Mutating a minibinder against a HicB family antitoxin

The target is a type II toxin-antitoxin system HicB family antitoxin from Gluconobacter thailandicus.

Target sequence: AKTGRSSSVSLQSLNQNSLQKSMGPEPSHDTAPEEANGASNNQKHRKAIRSETQMTSYIGLIHKDPESDFGVTFPDFPGCVSAGDTLDDAKAMGTEALNGHVKCMAEDGYSLPKPSTLEAIMADPDNASGVAFLVSVETPSKPVRVNVMLDEKLLEVIAGANMNRSRFLVAAAWEKLKRDHVI

Starting binder: MSKELRKMLIQLYLELRKRKTEEEMRAVYDEYAEKFRAAGASAEDMRYLYNQYDNYIRIWRRRR

Folding the sequences together gives this model.
Amino acid sequence: AKTGRSSSVSLQSLNQNSLQKSMGPEPSHDTAPEEANGASNNQKHRKAIRSETQMTSYIGLIHKDPESDFGVTFPDFPGCVSAGDTLDDAKAMGTEALNGHVKCMAEDGYSLPKPSTLEAIMADPDNASGVAFLVSVETPSKPVRVNVMLDEKLLEVIAGANMNRSRFLVAAAWEKLKRDHVI
Amino acid sequence: MSKELRKMLIQLYLELRKRKTEEEMRAVYDEYAEKFRAAGASAEDMRYLYNQYDNYIRIWRRRR
């Protein structure tokens, strides 16, 4: 099922706002890494042990019109929605959708928004009829400022493509780690 | 994002769940992109639409 490579014309947005997931890269996994999973897993486990897992909760809203499925929205993530046939299904699908959305944001180098309060969310009349529930997500590691030496031509290509340097590097690093089976 | 567009976004999610190939999922996205434009969607609204589609595809690929 590798057919259907999407045309870039209609799938790409020109907007460069701070929450721009619409410019998500088309992954290029051209070089398949060797199979060396044992050592990679040990290194990842040691680093994960040093980082405490942090959880952040966001409010999801379940909506039901008489003739529709249960819809799920996340006011702090306007592009993240879900749905389900029952209330339980909608909650489960919404939880999965938000966790995936957050993982994609982290891989693309974006920070998560600050969780809105229930009061702020329910003040919007479009949200007032929704049933609120909480979804906990694993917070990405905090960014750390570092200095690196990079090839000048590489940086020129990134800039010429209208890409944010830091976001590009973060996304490329996660992609390579996955491709090499380190993670 | 207007309530109308938000309902379309949810409907897109349901339609994506019905498809089994990336080609079919892309076709559904293209259809909804036209619906969004016809409804007067802003550039920001179009970005949310793309994000839902892109994230869905990325999550779907990982389950395989």

All structures here are computed, so every effect on binding is a prediction rather than a measurement.

1. What does Y13→K + N51→T do to the starting binder? It is predicted to diminish binding sharply. In the binder's first helix, Y13 hydrogen-bonds to target S82 and lies against S82 and A83. Lysine trades this for a hydrogen bond to the backbone of target V81, while position 51, in the third helix, only grazes the target either way. The pose shifts, and neither mutation can be blamed alone. The starting binder remains the working design.

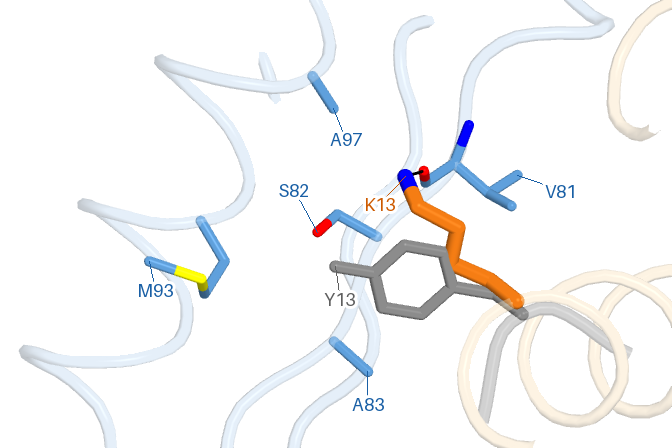
Y13→K near target V81, S82 and A83, with the old side chain gray, the new one orange and target residues blue. Throughout, dashed lines are the polar contacts of just the one model drawn; the text counts only contacts that most of the models share.

2. How does R6→A + E22→N + E23→D fare? Affinity is expected to fall steeply, and the variant cannot be placed reliably on the target. Binder R6 donates a hydrogen bond to the backbone of target D126, which alanine's side chain cannot do. E22 and E23, in the binder's second helix, have little or no contact, so losing the arginine is the likeliest cause. The variant is dropped.

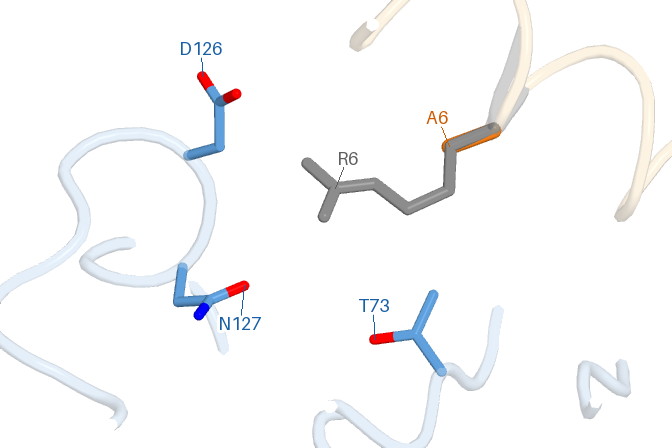
R6→A, laid onto the earlier design's pose, with target T73, D126 and N127.

3. What comes of I59→M? This mutation is predicted to boost binding. From the binder's third helix, isoleucine rests on target G100, whereas methionine also reaches K103 and C104 as the pose adjusts. Glycine leaves a low spot on the target helix, and a longer, flexible side chain probably fills it and its surroundings better. M59 joins the working design.

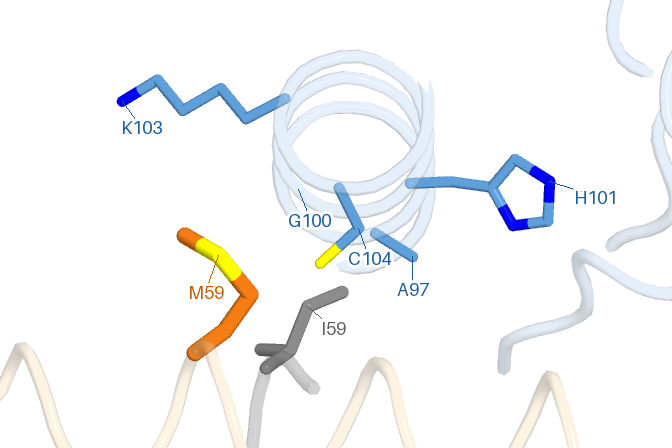
I59→M beside target G100, K103 and C104.

4. What about K3→W + Q52→A? The pair is expected to enhance affinity. Binder K3 has no lasting contact, but tryptophan lays its broad ring against target H63 and D126. Alanine trims a glutamine that merely brushes target G79 through V81. The new packing may outweigh the loss of binder K7's salt bridge to target D65, though the mutations' shares are unknown. Both are carried forward.

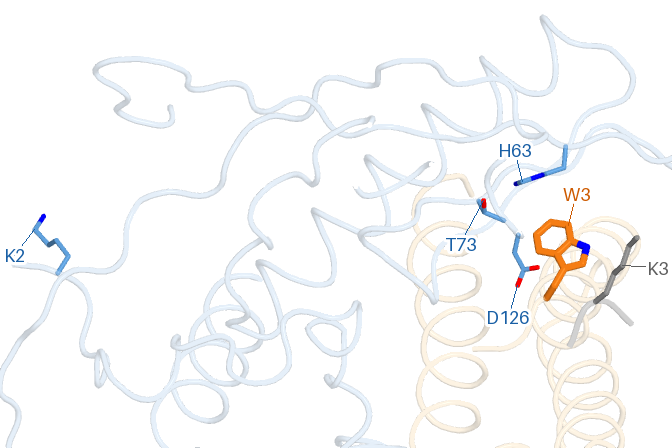
K3→W with target H63, T73 and D126.

5. How does the binder respond to I10→L + Y48→S? Its predicted binding is greatly diminished. Leucine keeps isoleucine's contacts with target strand residues G71 and V81, but where tyrosine covers P78 and G79 in a target loop, the small serine reaches only P78. Binder L9 also leaves G79, and W3 and R6 lose contacts with target D126. Poorer coverage of the loop may contribute. Neither mutation is kept.

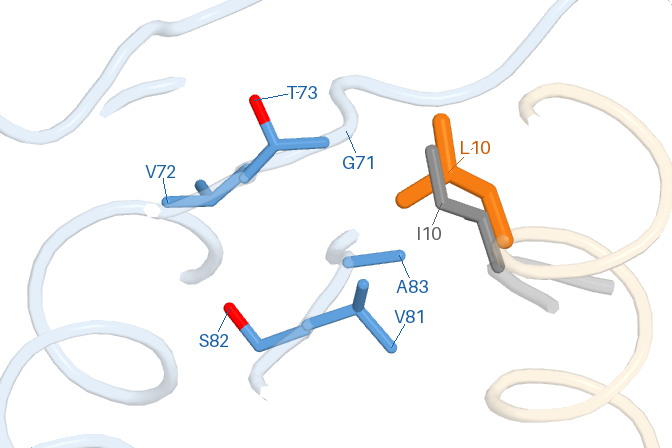
I10→L among target G71, V81 and neighboring strand residues.

6. Does L9→M make a difference? Predicted affinity is essentially unchanged. Methionine sits against target G79 and V81 just as leucine does, suggesting that either flexible, nonpolar side chain suits this spot. Binder R17 gains a hydrogen bond to the backbone of target A83, without evident benefit. The working design retains L9.

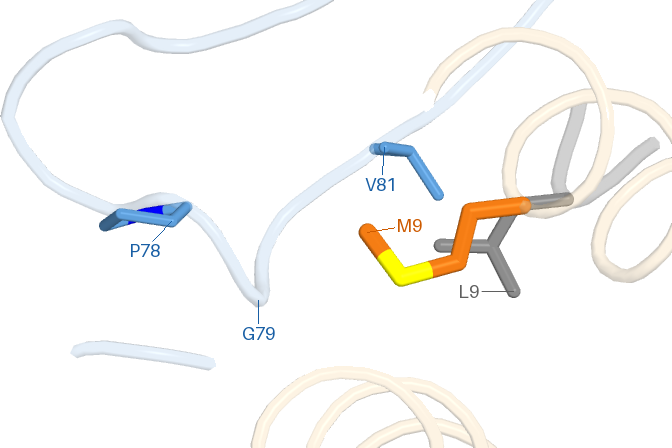
L9→M next to target P78, G79 and V81.

7. What does I10→L do by itself? It is expected to reduce affinity. Both side chains touch target G71 and V81, but with leucine the pose moves and binder Y13 loses its hydrogen bond to target S82. Isoleucine branches closer to the backbone, and that shape may seat the helix better on the target's strands. I10 stays.

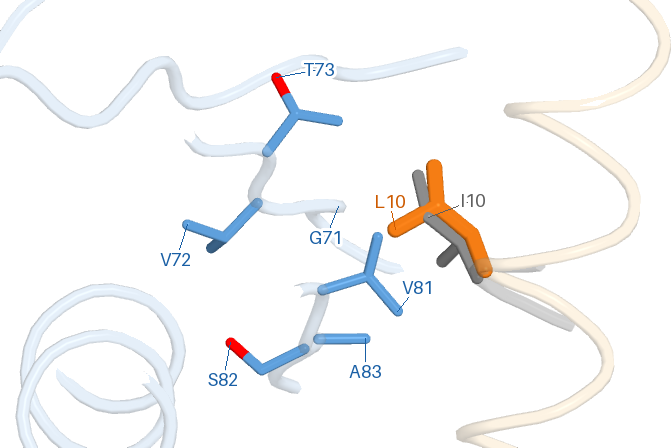
I10→L facing target G71, T73 and V81.

8. What follows from I10→E + E44→D? A large drop in binding is predicted. Glutamate still meets target G71 but loses V81, and binder W3, R6 and Y13 lose interactions with target H63, D126 and S82, respectively. Position 44, in the binder's third helix, makes no steady contact before or after. Placing a charge against a nonpolar patch is therefore the probable cost, and the variant is set aside.

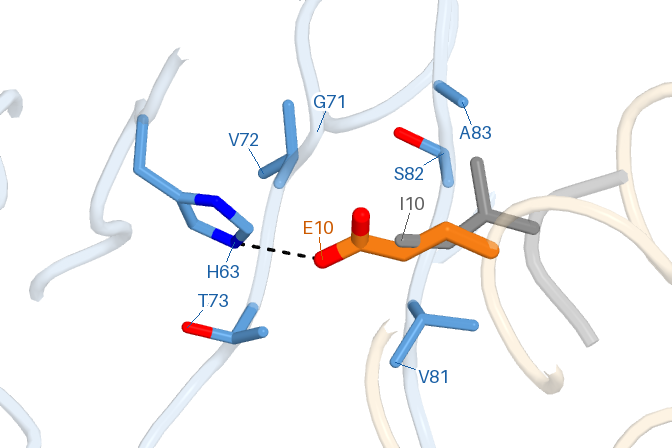
I10→E with target H63, G71, V81 and nearby strand residues.

9. Where does E44→A + Y48→M lead? The variant is predicted to diminish binding. Binder position 44 remains away from the target, and methionine preserves tyrosine's contacts with target P78 and G79. In the shifted pose, binder D54 gains a salt bridge to target K21 while R6 loses one to D126. A flat ring may fit the loop better, but the contacts do not settle this. The working design is unchanged.

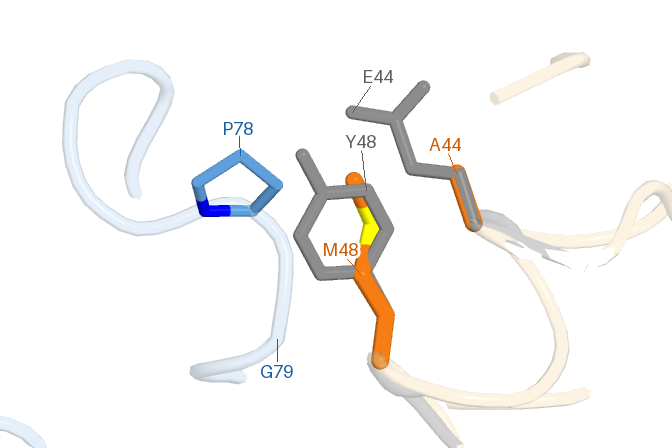
Y48→M + E44→A, with the old binder laid onto the new pose, and target P78 and G79.

10. What is the effect of W3→N + N55→H + R62→Y? Expected affinity stays about level. Asparagine gives up tryptophan's packing on target H63 and D126. Histidine keeps binder position 55's hydrogen bond to target H101 and adds packing there. Tyrosine replaces R62's salt bridge to target E107 with a hydrogen bond and rests on target K103 and K178, whose positive charges sit close to the arginine's own. Gains and losses may cancel, and none of these mutations is adopted.

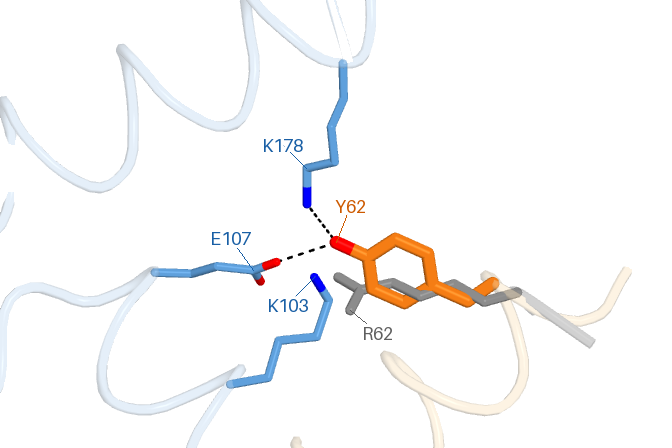
R62→Y among target K103, E107 and K178.

11. How does L9→I + Y50→Q + R58→K turn out? It is expected to reduce affinity severely, and no dependable pose emerges. In the working design, binder L9 lies on target G79 and V81, and Y50 on M23. Binder R58 bridges to target E107 and D108 and hydrogen-bonds to the backbone of C104. Lysine keeps the charge but lacks arginine's broad array of donors, one possible explanation among these changes. The variant is discarded.

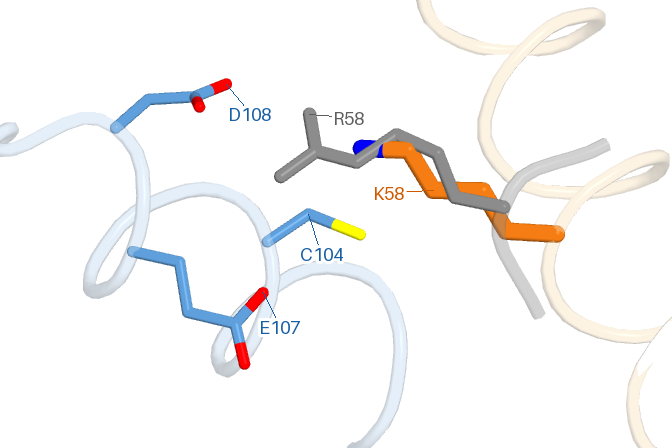
R58→K with target C104, E107 and D108.

12. What happens with Y13→M + N51→Y? Binding is predicted to weaken. Methionine touches target V81 but gives up Y13's hydrogen bond to S82 and its packing on S82 and A83. At binder position 51, tyrosine reaches target L19 and H101, and binder R17 gains interactions with target A83 and D89. Why these additions fail to compensate is unclear from the contacts. Neither mutation is retained.

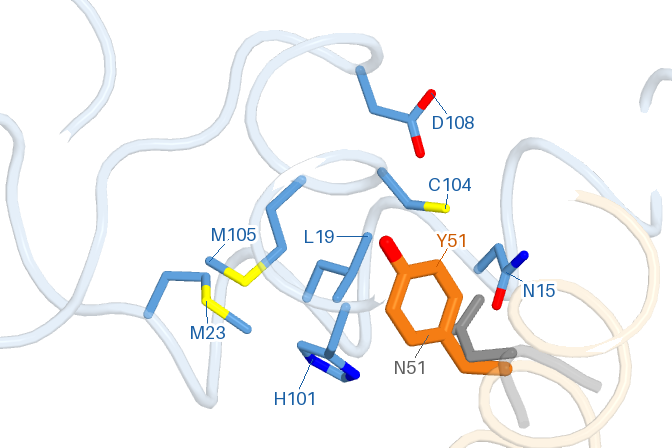
N51→Y near target L19, H101 and C104.

13. What does N51→P + R58→E bring? The pair is expected to reduce affinity. Glutamate loses all of binder R58's contacts, plausibly repelled by the acidic target residues E107 and D108. Proline only skims target G79 and H101, and because it has no backbone hydrogen to donate, it may also distort the binder's third helix. The working design stands.

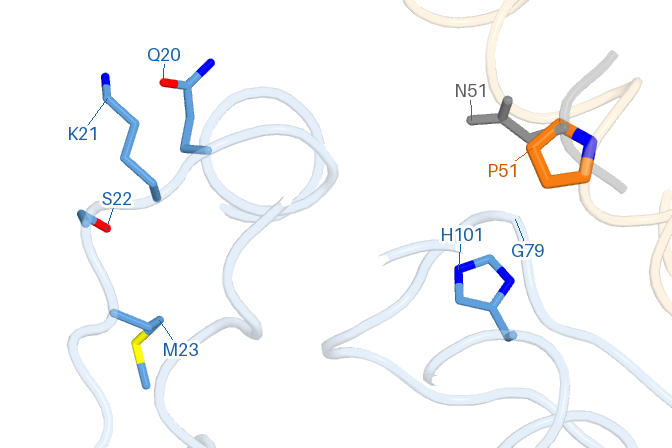
N51→P with target Q20, G79 and H101.

14. How does L9→I + Y48→Q + R63→K compare? This variant is predicted to diminish binding markedly. Isoleucine holds target V81 but loses G79. Glutamine still covers target P78 and G79, even adding a backbone hydrogen bond, and lysine preserves the salt bridge to target E96. However, binder R6 loses its salt bridge to target D126, and Y13 its hydrogen bond to S82. Altered packing at the loop may displace the first helix. The variant is not kept.

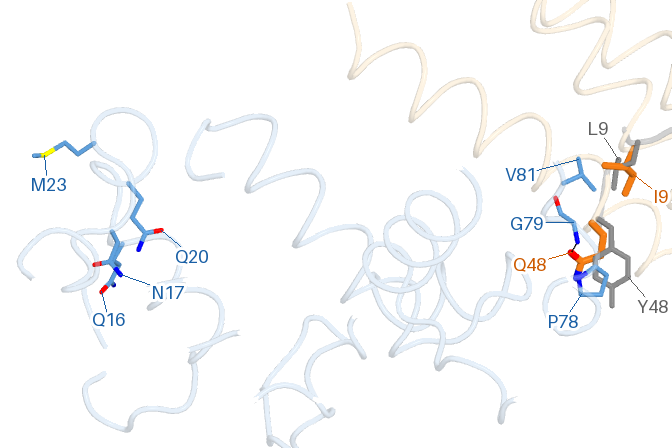
Y48→Q + L9→I around target P78, G79 and V81.

15. What results from Y13→K + R47→F + N51→I? Together they are predicted to boost binding. Binder R47 hardly meets the target, whereas phenylalanine settles against N15 and L19 on a target helix. Isoleucine just grazes target H101. Lysine again bonds to the backbone of target V81, and binder R17 now hydrogen-bonds to target S82 and the backbone of A83. Since Y13→K also appears in variant 1, its value probably depends on the surrounding residues. All three enter the working design.

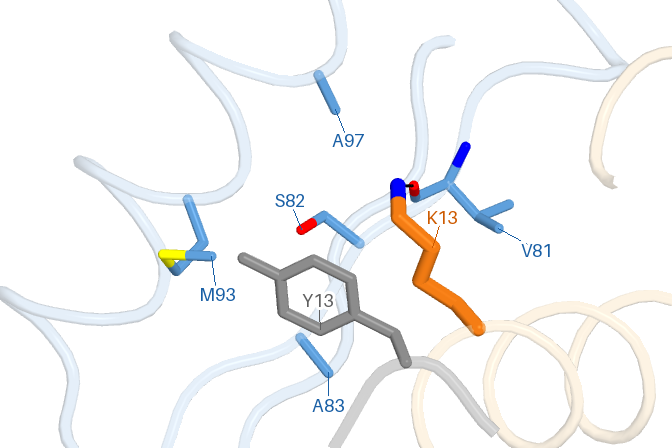
Y13→K beside target V81, S82 and A83.

16. What about L9→Y + Y50→F? Expected affinity drops substantially. Tyrosine at binder position 9 keeps target V81 but loses G79, and position 50 moves from target L11 to K2. Binder W3, I10 and R17 also lose their holds on target H63, V81 and S82, respectively. A rigid ring at position 9 may push the first helix out of place, though Y50→F could contribute. The working design keeps L9 and Y50.

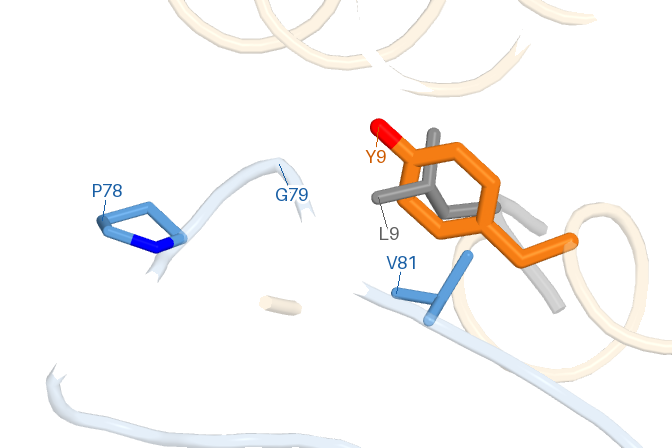
L9→Y with target P78, G79 and V81.

17. Does E44→R + R62→I change anything? Little difference in binding is predicted. Binder position 44 goes from brushing target S18 to no steady contact. Isoleucine forfeits R62's salt bridge to target E107, but packs against K103 and removes the like charge beside it. As in variant 10, these effects may offset each other. The working design stays as it is.

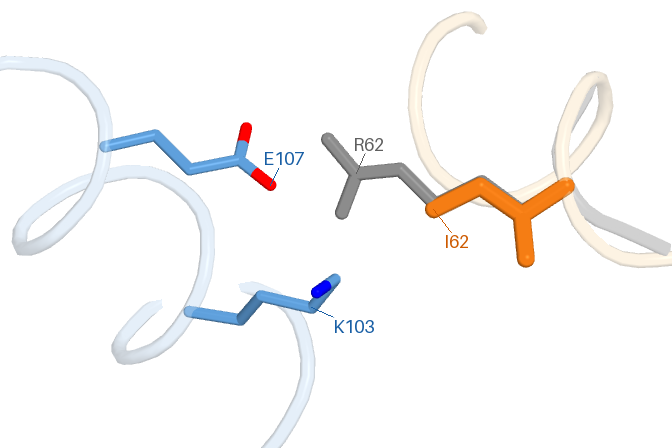
R62→I beside target K103 and E107.

The best design overall carries K3→W + Y13→K + R47→F + N51→I + Q52→A + I59→M. It is expected to enhance affinity greatly over the starting binder, and its interface is modeled with confidence.

Final binder: MSWELRKMLIQLKLELRKRKTEEEMRAVYDEYAEKFRAAGASAEDMFYLYIAYDNYIRMWRRRR

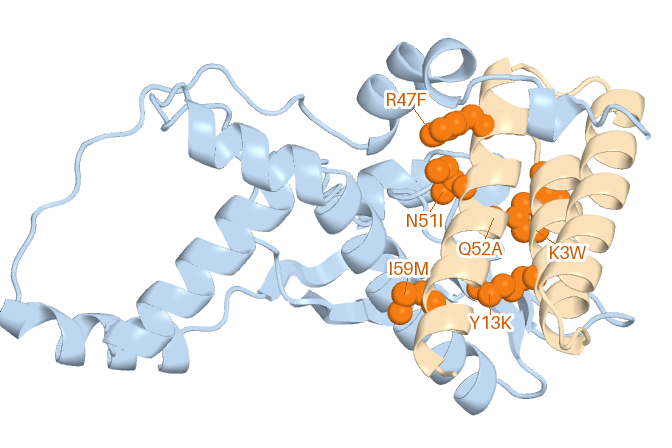
The whole final complex, with the target pale blue, the binder pale orange and side chains that differ from the start as orange spheres.

What does this target want from a binder? On the binder's first helix, the predictions favor isoleucine at position 10 against target G71 and V81, and leucine or methionine at 9 against G79 and V81. Hydrogen-bond donors flank this nonpolar center: binder R6 near target D126 and N127, and binder K13 and R17 along target V81 to A83. Tryptophan at 3 adds packing on target H63, although its individual benefit is unproven.

On the third helix, the best-supported gain is methionine at 59, over target G100 and K103. The favored design also has aromatic rings at 47, against target N15 and L19, at 48, against P78 and G79, and at 50, against L11. Binder N55 hydrogen-bonds to target H101, while arginines at 58 and 63 pair with target E107, D108 and E96. Position 62 appears tolerant, and 44 offers almost no contact.

The predictions argue against leucine or an acidic residue at binder position 10. They also disfavor isoleucine or tyrosine at 9, proline at 51, and replacing R6, Y48 or R58, though these changes are tested only alongside other mutations.